The target is a carboxymuconolactone decarboxylase-like domain-containing protein from Pseudomonadota.

Target sequence: MTRLSLPDYDQLSTDQKRVYDDIAAGPRGSVRGPLAIWLNRPELADAAQNLGRYCRYDCSLPKKLRELAILTTARLWDAEFEWAAHVDHARDAGLSEDIIHALRNDQEVPLTTDAETVVYSVTQTLNTTRALPDDLYKQALDILGRDQLVDLIGLLGYYALISMTIKAFDIDPNELKTPKE

Starting antibody Fv, numbered sequentially along each chain: VH: DVQLQESGPSLVKPSQTLSLTCSVTGDSILRNPWSWIRKFPGNRLEYMGFVRISGKAFYNPSLKSRISITRDTSKNQYYLDLNSVTTEDTATYYCANRYLKYWGQGTLVTVSA VL: DIVLTQSPATLSVTPGNSVSLSCRASQSIGRALHWYQQKSHESPRLLIKYATESLSGIPSRFSGSGSGTDFTLSINSVETEDFGMYFCQQANDRPITFGGGTKLEIK

Computed backbone of the complex, before any changes:
């Protein structure tokens, strides 16, 4: 059960409606989960949703690698809402079922490319030990390049914010089963 | 190089709690999910459960509410508690990572009056 | 729970000959099948992960094959150091389960 709720649309303030409508008109199409929590503070919601829009839809990291990073983060944080929201996106982006299954079941992940290996390793390392060793940094820069590496870090920061929001407010993955209207 | 070492009693009386410690060296306990496995007389292996990187534990349903797996990140150790043991819990107990690549040496625990 | 049935229970072989060990799953587990060797007084040793992937340092005479429900561990030209227990293990569903084992012994 989610610890904090957003009022029905008709009961939202003018600023809340403005940000709600901006999110709903954008590529996300709906306001659910962490976005709904953030709308209790419309300035926060506006800033965070714009960062998220860039990270999900417009950054230089290929979509498959974005989804690998997102699903890995979801497992590291035990953020079930985040997993449920992204597992099908990962499939559609071409992330292998073997990788998805291994992530879900806490098994060794059968990564197949250098880019997957680097994205997974950077995600894992920053979320567990909070530092990026020199050899992993050089490998990540070599494989991804400057633009994708900077965007990867931005995406990891955004999904840490998502994960913290999910955990702090006990956001229920069953909200994804509610009709998007 | 990751090394695991089990410690605890070799003999436990029926109805008591079996408590084991796994000490991990060569890596931080935060970097892996960690498991307990046991091998019964007659060579049957049973996966008992694990603790995730997040700290959440998952248990084999066959052990129901008798099992607890916890960890202490400051000591780089994790633990098995198995309540209400019977002679059928006599086994060699292993700690291992979740992927079962790194194993401890195993410790025989006998449950006997 | 997913049941893994290993056959035969005991396999007697003369060193130098080749053998195959079978593991059958009660339902499809894709490639999520791992093979272990356990010698007397030792901990299990992971040989093959994901049905076919040999770990570093595993002799090339060991190989794995199969997917779905039927899996095989092959040992070409068995050596005396290979005798012991072999277990398959599935990682598709929780809980993780093991097969009953095959004892490889000298003929």
């Amino acid at each position: 059960m989610t610890r904090l709720s957003l009022p029905d649309y008709d009961q939202l303030s003018t600023d809340q409606k403005r940000v709600y409508d901006d999110i709903a008109a954008g590529p996300r199409g709906s306001v659910r989960g962490p976005l709904a929590i953030w709308l209790n503070r419309p300035e926060l919601a506006d800033a965070a949703q714009n960062l998220g829009r860039y990270c999900r839809y417009d950054c230089s990291l290929p979509k498959k690698l974005r989804e690998l990073a997102i699903l890995t983060t979801a497992r590291l944080w035990d953020a079930e809402f985040e997993w449920a929201a992204h597992v099908d996106h990962a499939r559609d982006a071409g992330l292998s079922e073997d990788i998805i299954h291994a992530l879900r079941n806490d098994q060794e992940v059968p990564l197949t490319t250098d880019a997957e290996t680097v994205v997974y390793s950077v995600t894992q390392t920053l979320n567990t030990t909070r530092a990026l060793p020199d050899d992993l940094y050089k490998q990540a820069l070599d494989i991804l390049g400057r633009d994708q590496l900077v965007d990867l870090i931005g995406l990891l920061g955004y999904y840490a914010l998502i994960s913290m929001t999910i955990k702090a407010f006990d956001i229920d993955p069953n909200e994804l089963k509610t009709p998007k209207e | 190089d990751v090394q695991l070492q089990e410690s605890g009693p070799s003999l436990v009386k029926p109805s008591q709690t079996l408590s084991l410690t796994c000490s991990v060296t060569g890596d931080s306990i935060l970097r892996n999910p960690w498991s307990w496995i046991r091998k019964f007389p007659g060579n049957r292996l049973e996966y008992m459960g694990f603790v995730r990187i997040s700290g959440k534990a998952f248990y084999n349903p066959s052990l129901k509410s008798r099992i607890s797996i916890t960890r202490d990140t400051s000591k780089n150790q994790y633990y098995l508690d198995l309540n209400s043991v019977t002679t059928e819990d006599t086994a060699t107990y292993y700690c291992a990572n979740r992927y079962l690549k790194y194993w401890g040496q195993g410790t025989l625990v006998t449950v006997s009056a | 729970d997913i049941v893994l049935t290993q056959s035969p229970a005991t396999l007697s072989v003369t060193p130098g000959n080749s053998v195959s060990l079978s593991c059958r799953a009660s339902q499809s587990i894709g490639r999520a099948l791992h093979w272990y060797q356990q010698k007397s007084h030792e901990s299990p040793r992971l040989l093959i992960k994901y049905a076919t992937e040999s770990l570093s340092g595993i002799p090339s005479r060991f190989s794995g094959s199969g997917s779905g429900t039927d899996f095989t561990l092959s040992i070409n030209s068995v050596e005396t150091e290979d005798f012991g227990m072999y277990f398959c293990q599935q990682a598709n569903d929780r809980p993780i389960t093991f097969g009953g084992g095959t004892k490889l012994e000298i003929k």

All structures and binding outcomes here are computed predictions, not measurements.

The first trial makes the swap VL G30R in CDR-L1, where glycine has no lasting contact with the target. Predicted affinity is higher, and this variant becomes the current lead. The arginine rests against target His101, probably supplying reach that glycine lacks.

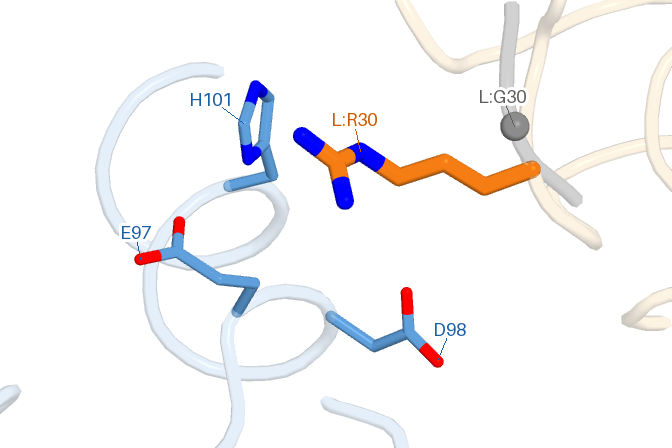
VL G30R, with the old side chain in gray, the new one in orange, and target Glu97, Asp98 and His101 in blue. Throughout, dashed lines are the polar contacts of just the one model drawn; the text counts only contacts that most of the models share.

Trial 2 tests VH Y99K in CDR-H3, replacing a tyrosine that lies against target loop residues Gln107 and Glu108. It comes out far behind in the prediction. No reliable binding arrangement emerges, suggesting that a positive charge near Glu108 cannot stand in for the broad ring.

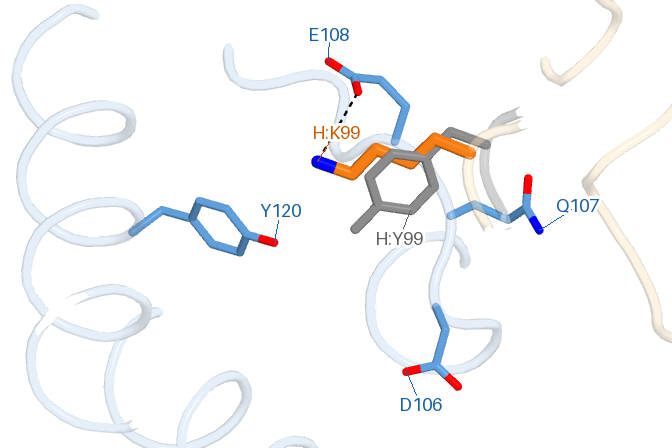
VH Y99K beside target Asp106, Gln107, Glu108 and Tyr120.

In trial 3, VH L30I alters a CDR-H1 leucine that only grazes target Thr128. Predicted affinity is essentially unchanged, so leucine stays. Isoleucine makes the same glancing contact, probably too light for branching to matter.

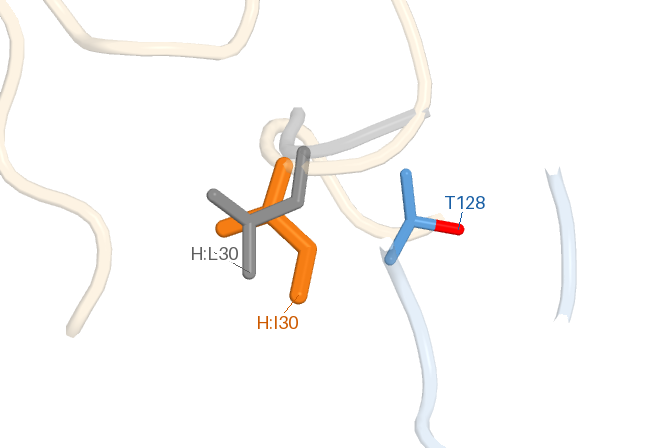
VH L30I next to target Thr128.

Trial 4 introduces VH R52T in CDR-H2. The arginine forms salt bridges with target Asp78 and Asp106 and hydrogen-bonds to the backbone of target Arg75, despite their like charges. Predicted affinity is far lower. The complex cannot be modelled with confidence, likely because the short, neutral threonine cannot span two carboxylates.

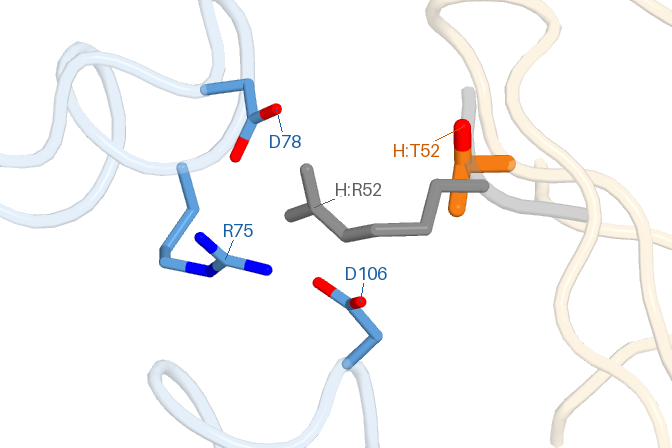
VH R52T among target Arg75, Asp78 and Asp106.

Trial 5 combines VH R31Q/VL A91K, at positions that touch target Thr129 and Gln107, respectively. The pair falls far behind the current lead in the prediction, with no dependable structure to inspect. Lysine may crowd the space by Gln107, but neither swap is tested alone.

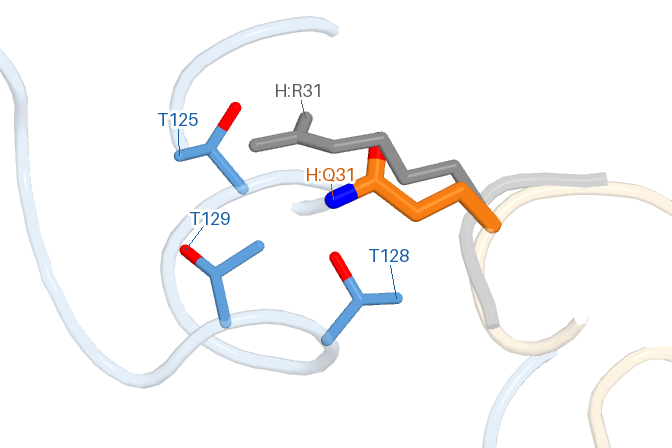
VH R31Q near target Thr125, Thr128 and Thr129.

With VL R30Q, trial 6 replaces the arginine resting on target His101. The result is much lower predicted affinity, and arginine is kept. The variant has no convincing placement on the target. Positive charge may suit this acidic neighborhood, though that hardly explains so large a drop, since the starting design docks with glycine here.

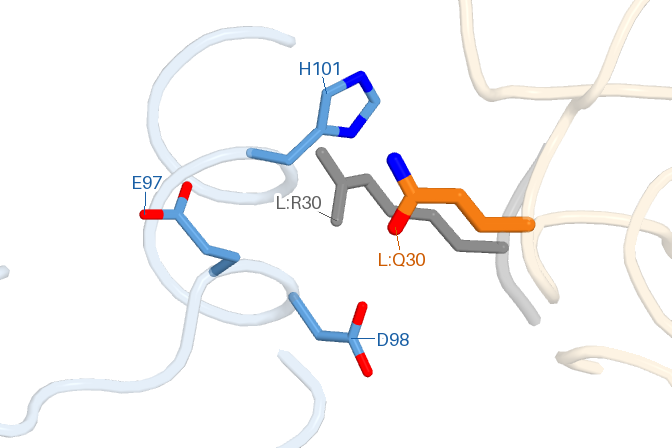
VL R30Q alongside target Glu97, Asp98 and His101.

Trial 7 applies VL A32F/A91G. VL Ala32 has no consistent partner, while VL Ala91 in CDR-L3 sits against target Gln107. This design comes out ahead in the prediction and becomes the current lead. The phenylalanine covers target helix residues Asp98, His101 and Ala102, along with Gln107, whereas the glycine makes only faint contact. Elsewhere, VL Arg30 gains a salt bridge to target Asp98, VL Arg31 presses against that same aspartate, and VH Arg31 hydrogen-bonds to target Thr125, although VL Arg94 loses its bond to the backbone of target Arg104. A ring filling unused space is a plausible cause, but the two swaps are not separated.

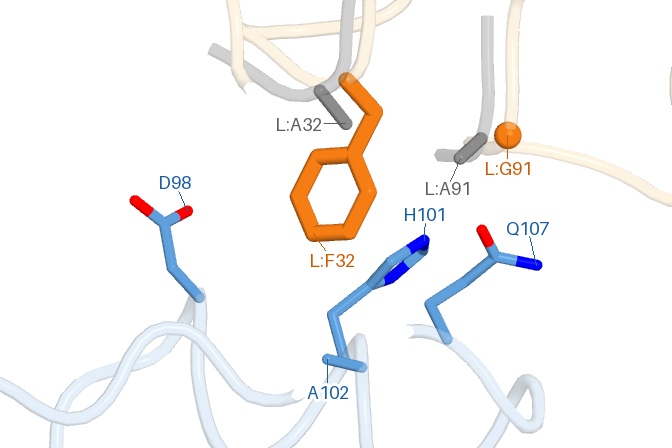
VL A32F/A91G with target Asp98, His101, Ala102 and Gln107.

In trial 8, VL N92Y replaces a CDR-L3 asparagine that hydrogen-bonds to target His101 through both backbone and side chain. Predicted affinity is higher, so the swap joins the current lead. Tyrosine keeps the backbone bond and trades the other for packing, which suggests that an aromatic neighbor suits the histidine better than a small amide.

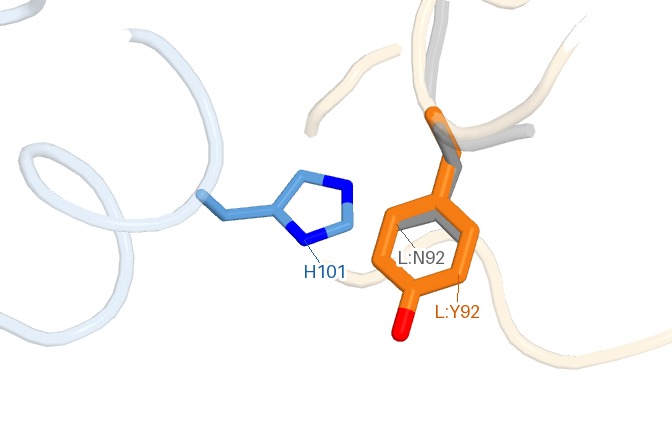
VL N92Y beside target His101.

Trial 9 brings together VH R31A/P33G and VL G91A/I96N. VH Arg31 touches target Thr129 and bonds through its backbone to target Gln124. VH Pro33 skims target Asp106, and VL Gly91 and VL Ile96 just reach target Gln107. The combination comes out ahead in the prediction, and all four swaps are carried forward. VL Asn96 now hydrogen-bonds to Gln107, and the restored VL Ala91 nestles against it. VH Ala31 only brushes target Gln124 and Thr128, and VH Gly33 has no stable contact. A better fit around Gln107 may outweigh the thinner CDR-H1 contact, though no single swap can be credited.

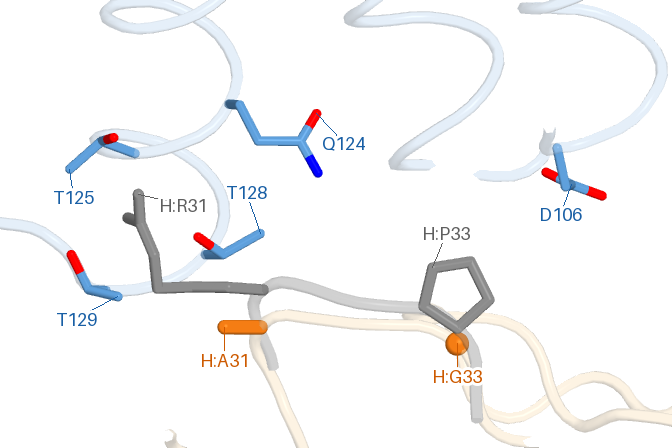
VH R31A/P33G with target Asp106, Gln124, Thr125, Thr128 and Thr129.

Trial 10 tests VH Y99L/VL D93S. The tyrosine now lies against target Glu108, and the aspartate scarcely meets target Asn105. Predicted affinity is far lower. Leucine contacts target Gln107 and Glu108, while serine has no regular partner. VL Tyr50 gains contact with Glu108, but VH Ile53 loses its packing against target Leu76. As in trial 2, losing the ring may be costly, although the serine could contribute.

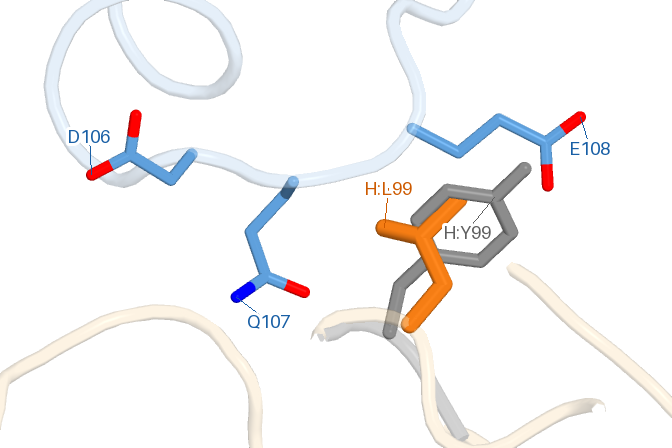
VH Y99L by target Asp106, Gln107 and Glu108.

In trial 11, VL Y92F removes the hydroxyl from the ring that meets target His101. The two designs come out about level in the prediction, and tyrosine stays. Phenylalanine preserves both the packing and the backbone hydrogen bond, so the hydroxyl appears dispensable.

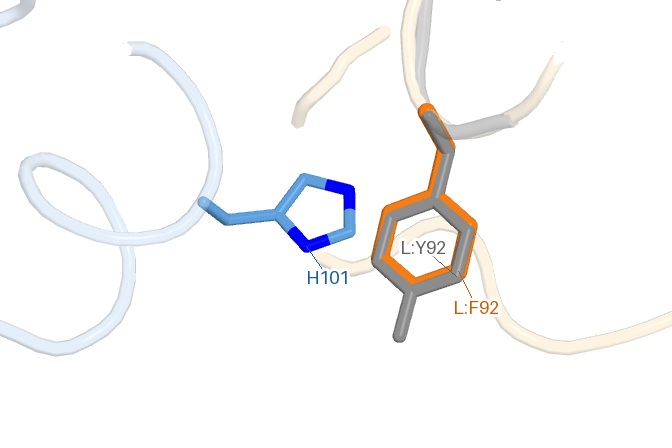
VL Y92F next to target His101.

Trial 12 pairs VH I53P/VL F32S. The CDR-H2 isoleucine leans on target Leu76 and Thr128, and the phenylalanine covers target Asp98, His101 and Ala102. In the prediction, this variant comes out behind. Neither new residue maintains contact, and VL Arg31 no longer presses against Asp98. Lost nonpolar packing is the likely cost, with each site's share unknown.

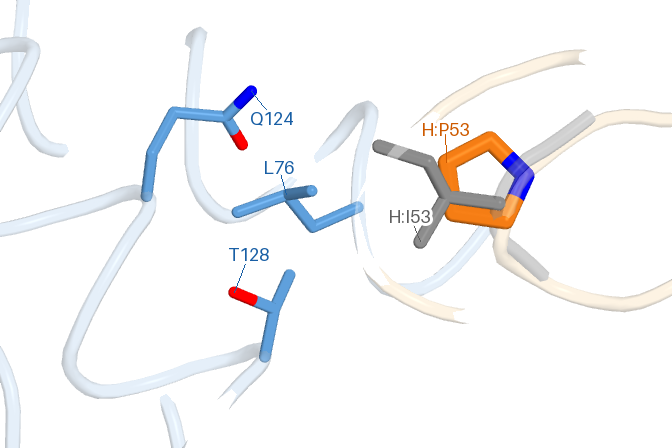
VH I53P near target Leu76, Gln124 and Thr128.

Trial 13 makes VH S54A/Y99D, replacing a serine that hydrogen-bonds to target Asp78 and the tyrosine on target Glu108. Predicted affinity ends up much lower. Alanine cannot make the serine's bond, and the aspartate bonds to the Glu108 backbone while bringing two negative charges together. VL Tyr50 gains contact with Glu108, but VH Arg98 loses its bond to the backbone of target Asn105. Repulsion and the missing bonds may both add to the loss of the ring.

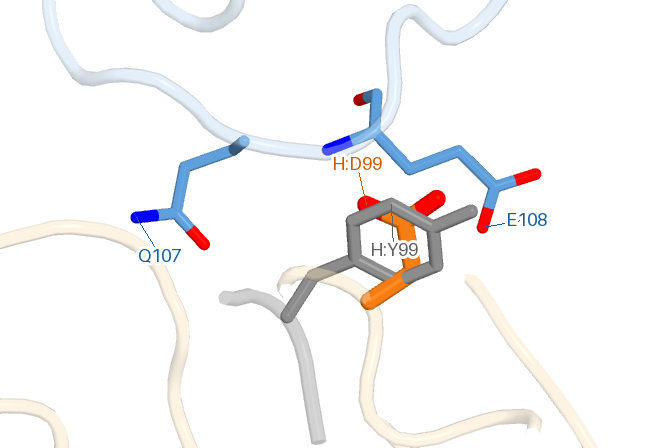
VH Y99D beside target Gln107 and Glu108.

Trial 14 combines VH L30I/G33P/Y99N with VL F32W. VH Leu30 grazes target Thr128, VH Gly33 has no lasting partner, VH Tyr99 meets target Glu108, and VL Phe32 covers target Asp98, His101 and Ala102. Predicted affinity is lower, so the current lead stands. The isoleucine and proline make only marginal contacts. Asparagine touches target Gln107 and Glu108 and bonds to the latter's backbone, while tryptophan keeps the helix contacts and adds Gln107. The VH Ala31 backbone gains a bond to target Gln124, but VL Arg31, Lys49 and Tyr50 lose packing against target Asp98, Glu108 and Pro110, respectively. The bulkier tryptophan or the missing tyrosine may shift the interface enough to outweigh the gains.

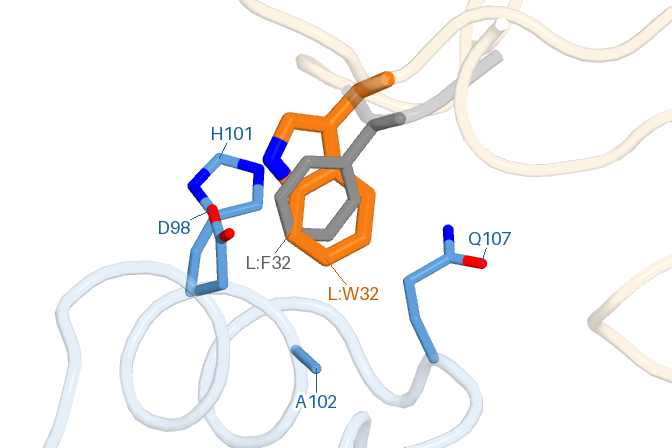
VL F32W with target Asp98, His101, Ala102 and Gln107.

The best design is the one from trial 9, which comes out far ahead of the start in the prediction and has a confidently modelled interface. It carries VH R31A/P33G and VL G30R/A32F/N92Y/I96N.

Final sequence: VH: DVQLQESGPSLVKPSQTLSLTCSVTGDSILANGWSWIRKFPGNRLEYMGFVRISGKAFYNPSLKSRISITRDTSKNQYYLDLNSVTTEDTATYYCANRYLKYWGQGTLVTVSA VL: DIVLTQSPATLSVTPGNSVSLSCRASQSIRRFLHWYQQKSHESPRLLIKYATESLSGIPSRFSGSGSGTDFTLSINSVETEDFGMYFCQQAYDRPNTFGGGTKLEIK

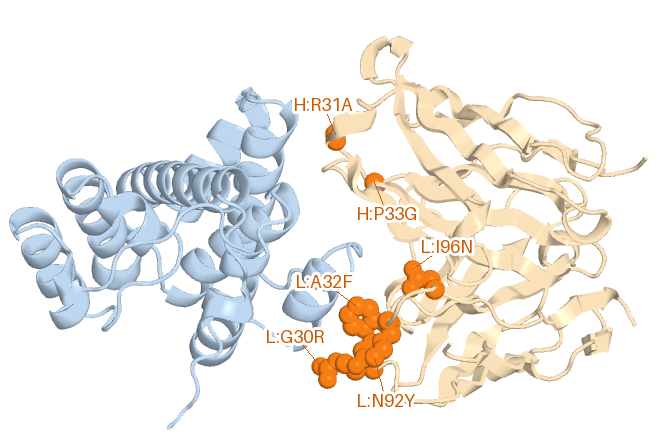
The whole final complex, with the target in pale blue, the binder in pale orange, and side chains that differ from the start as orange spheres.

Against this target, the predictions favor positive side chains at specific carboxylates: VH Arg52 at target Asp78 and Asp106, VL Arg30 and Arg31 at target Asp98, and VL Lys49 at target Glu108. They favor aromatic rings around target His101, with phenylalanine at VL 32 and tyrosine or phenylalanine at VL 92. The target loop from Asn105 to Pro110 is held by VH Tyr99, a small VL Ala91, and hydrogen bonds from VH Arg98, VL Tyr50 and VL Asn96. Nonpolar VH Ile53 and polar VH Ser54 match target Leu76 and Asp78.

The clearest swaps to avoid are threonine at VH 52, glutamine at VL 30 and lysine at VH 99. Combined swaps also caution against other nonaromatic residues at VH 99, lysine at VL 91, and giving up the packing at VH 53 and VL 32.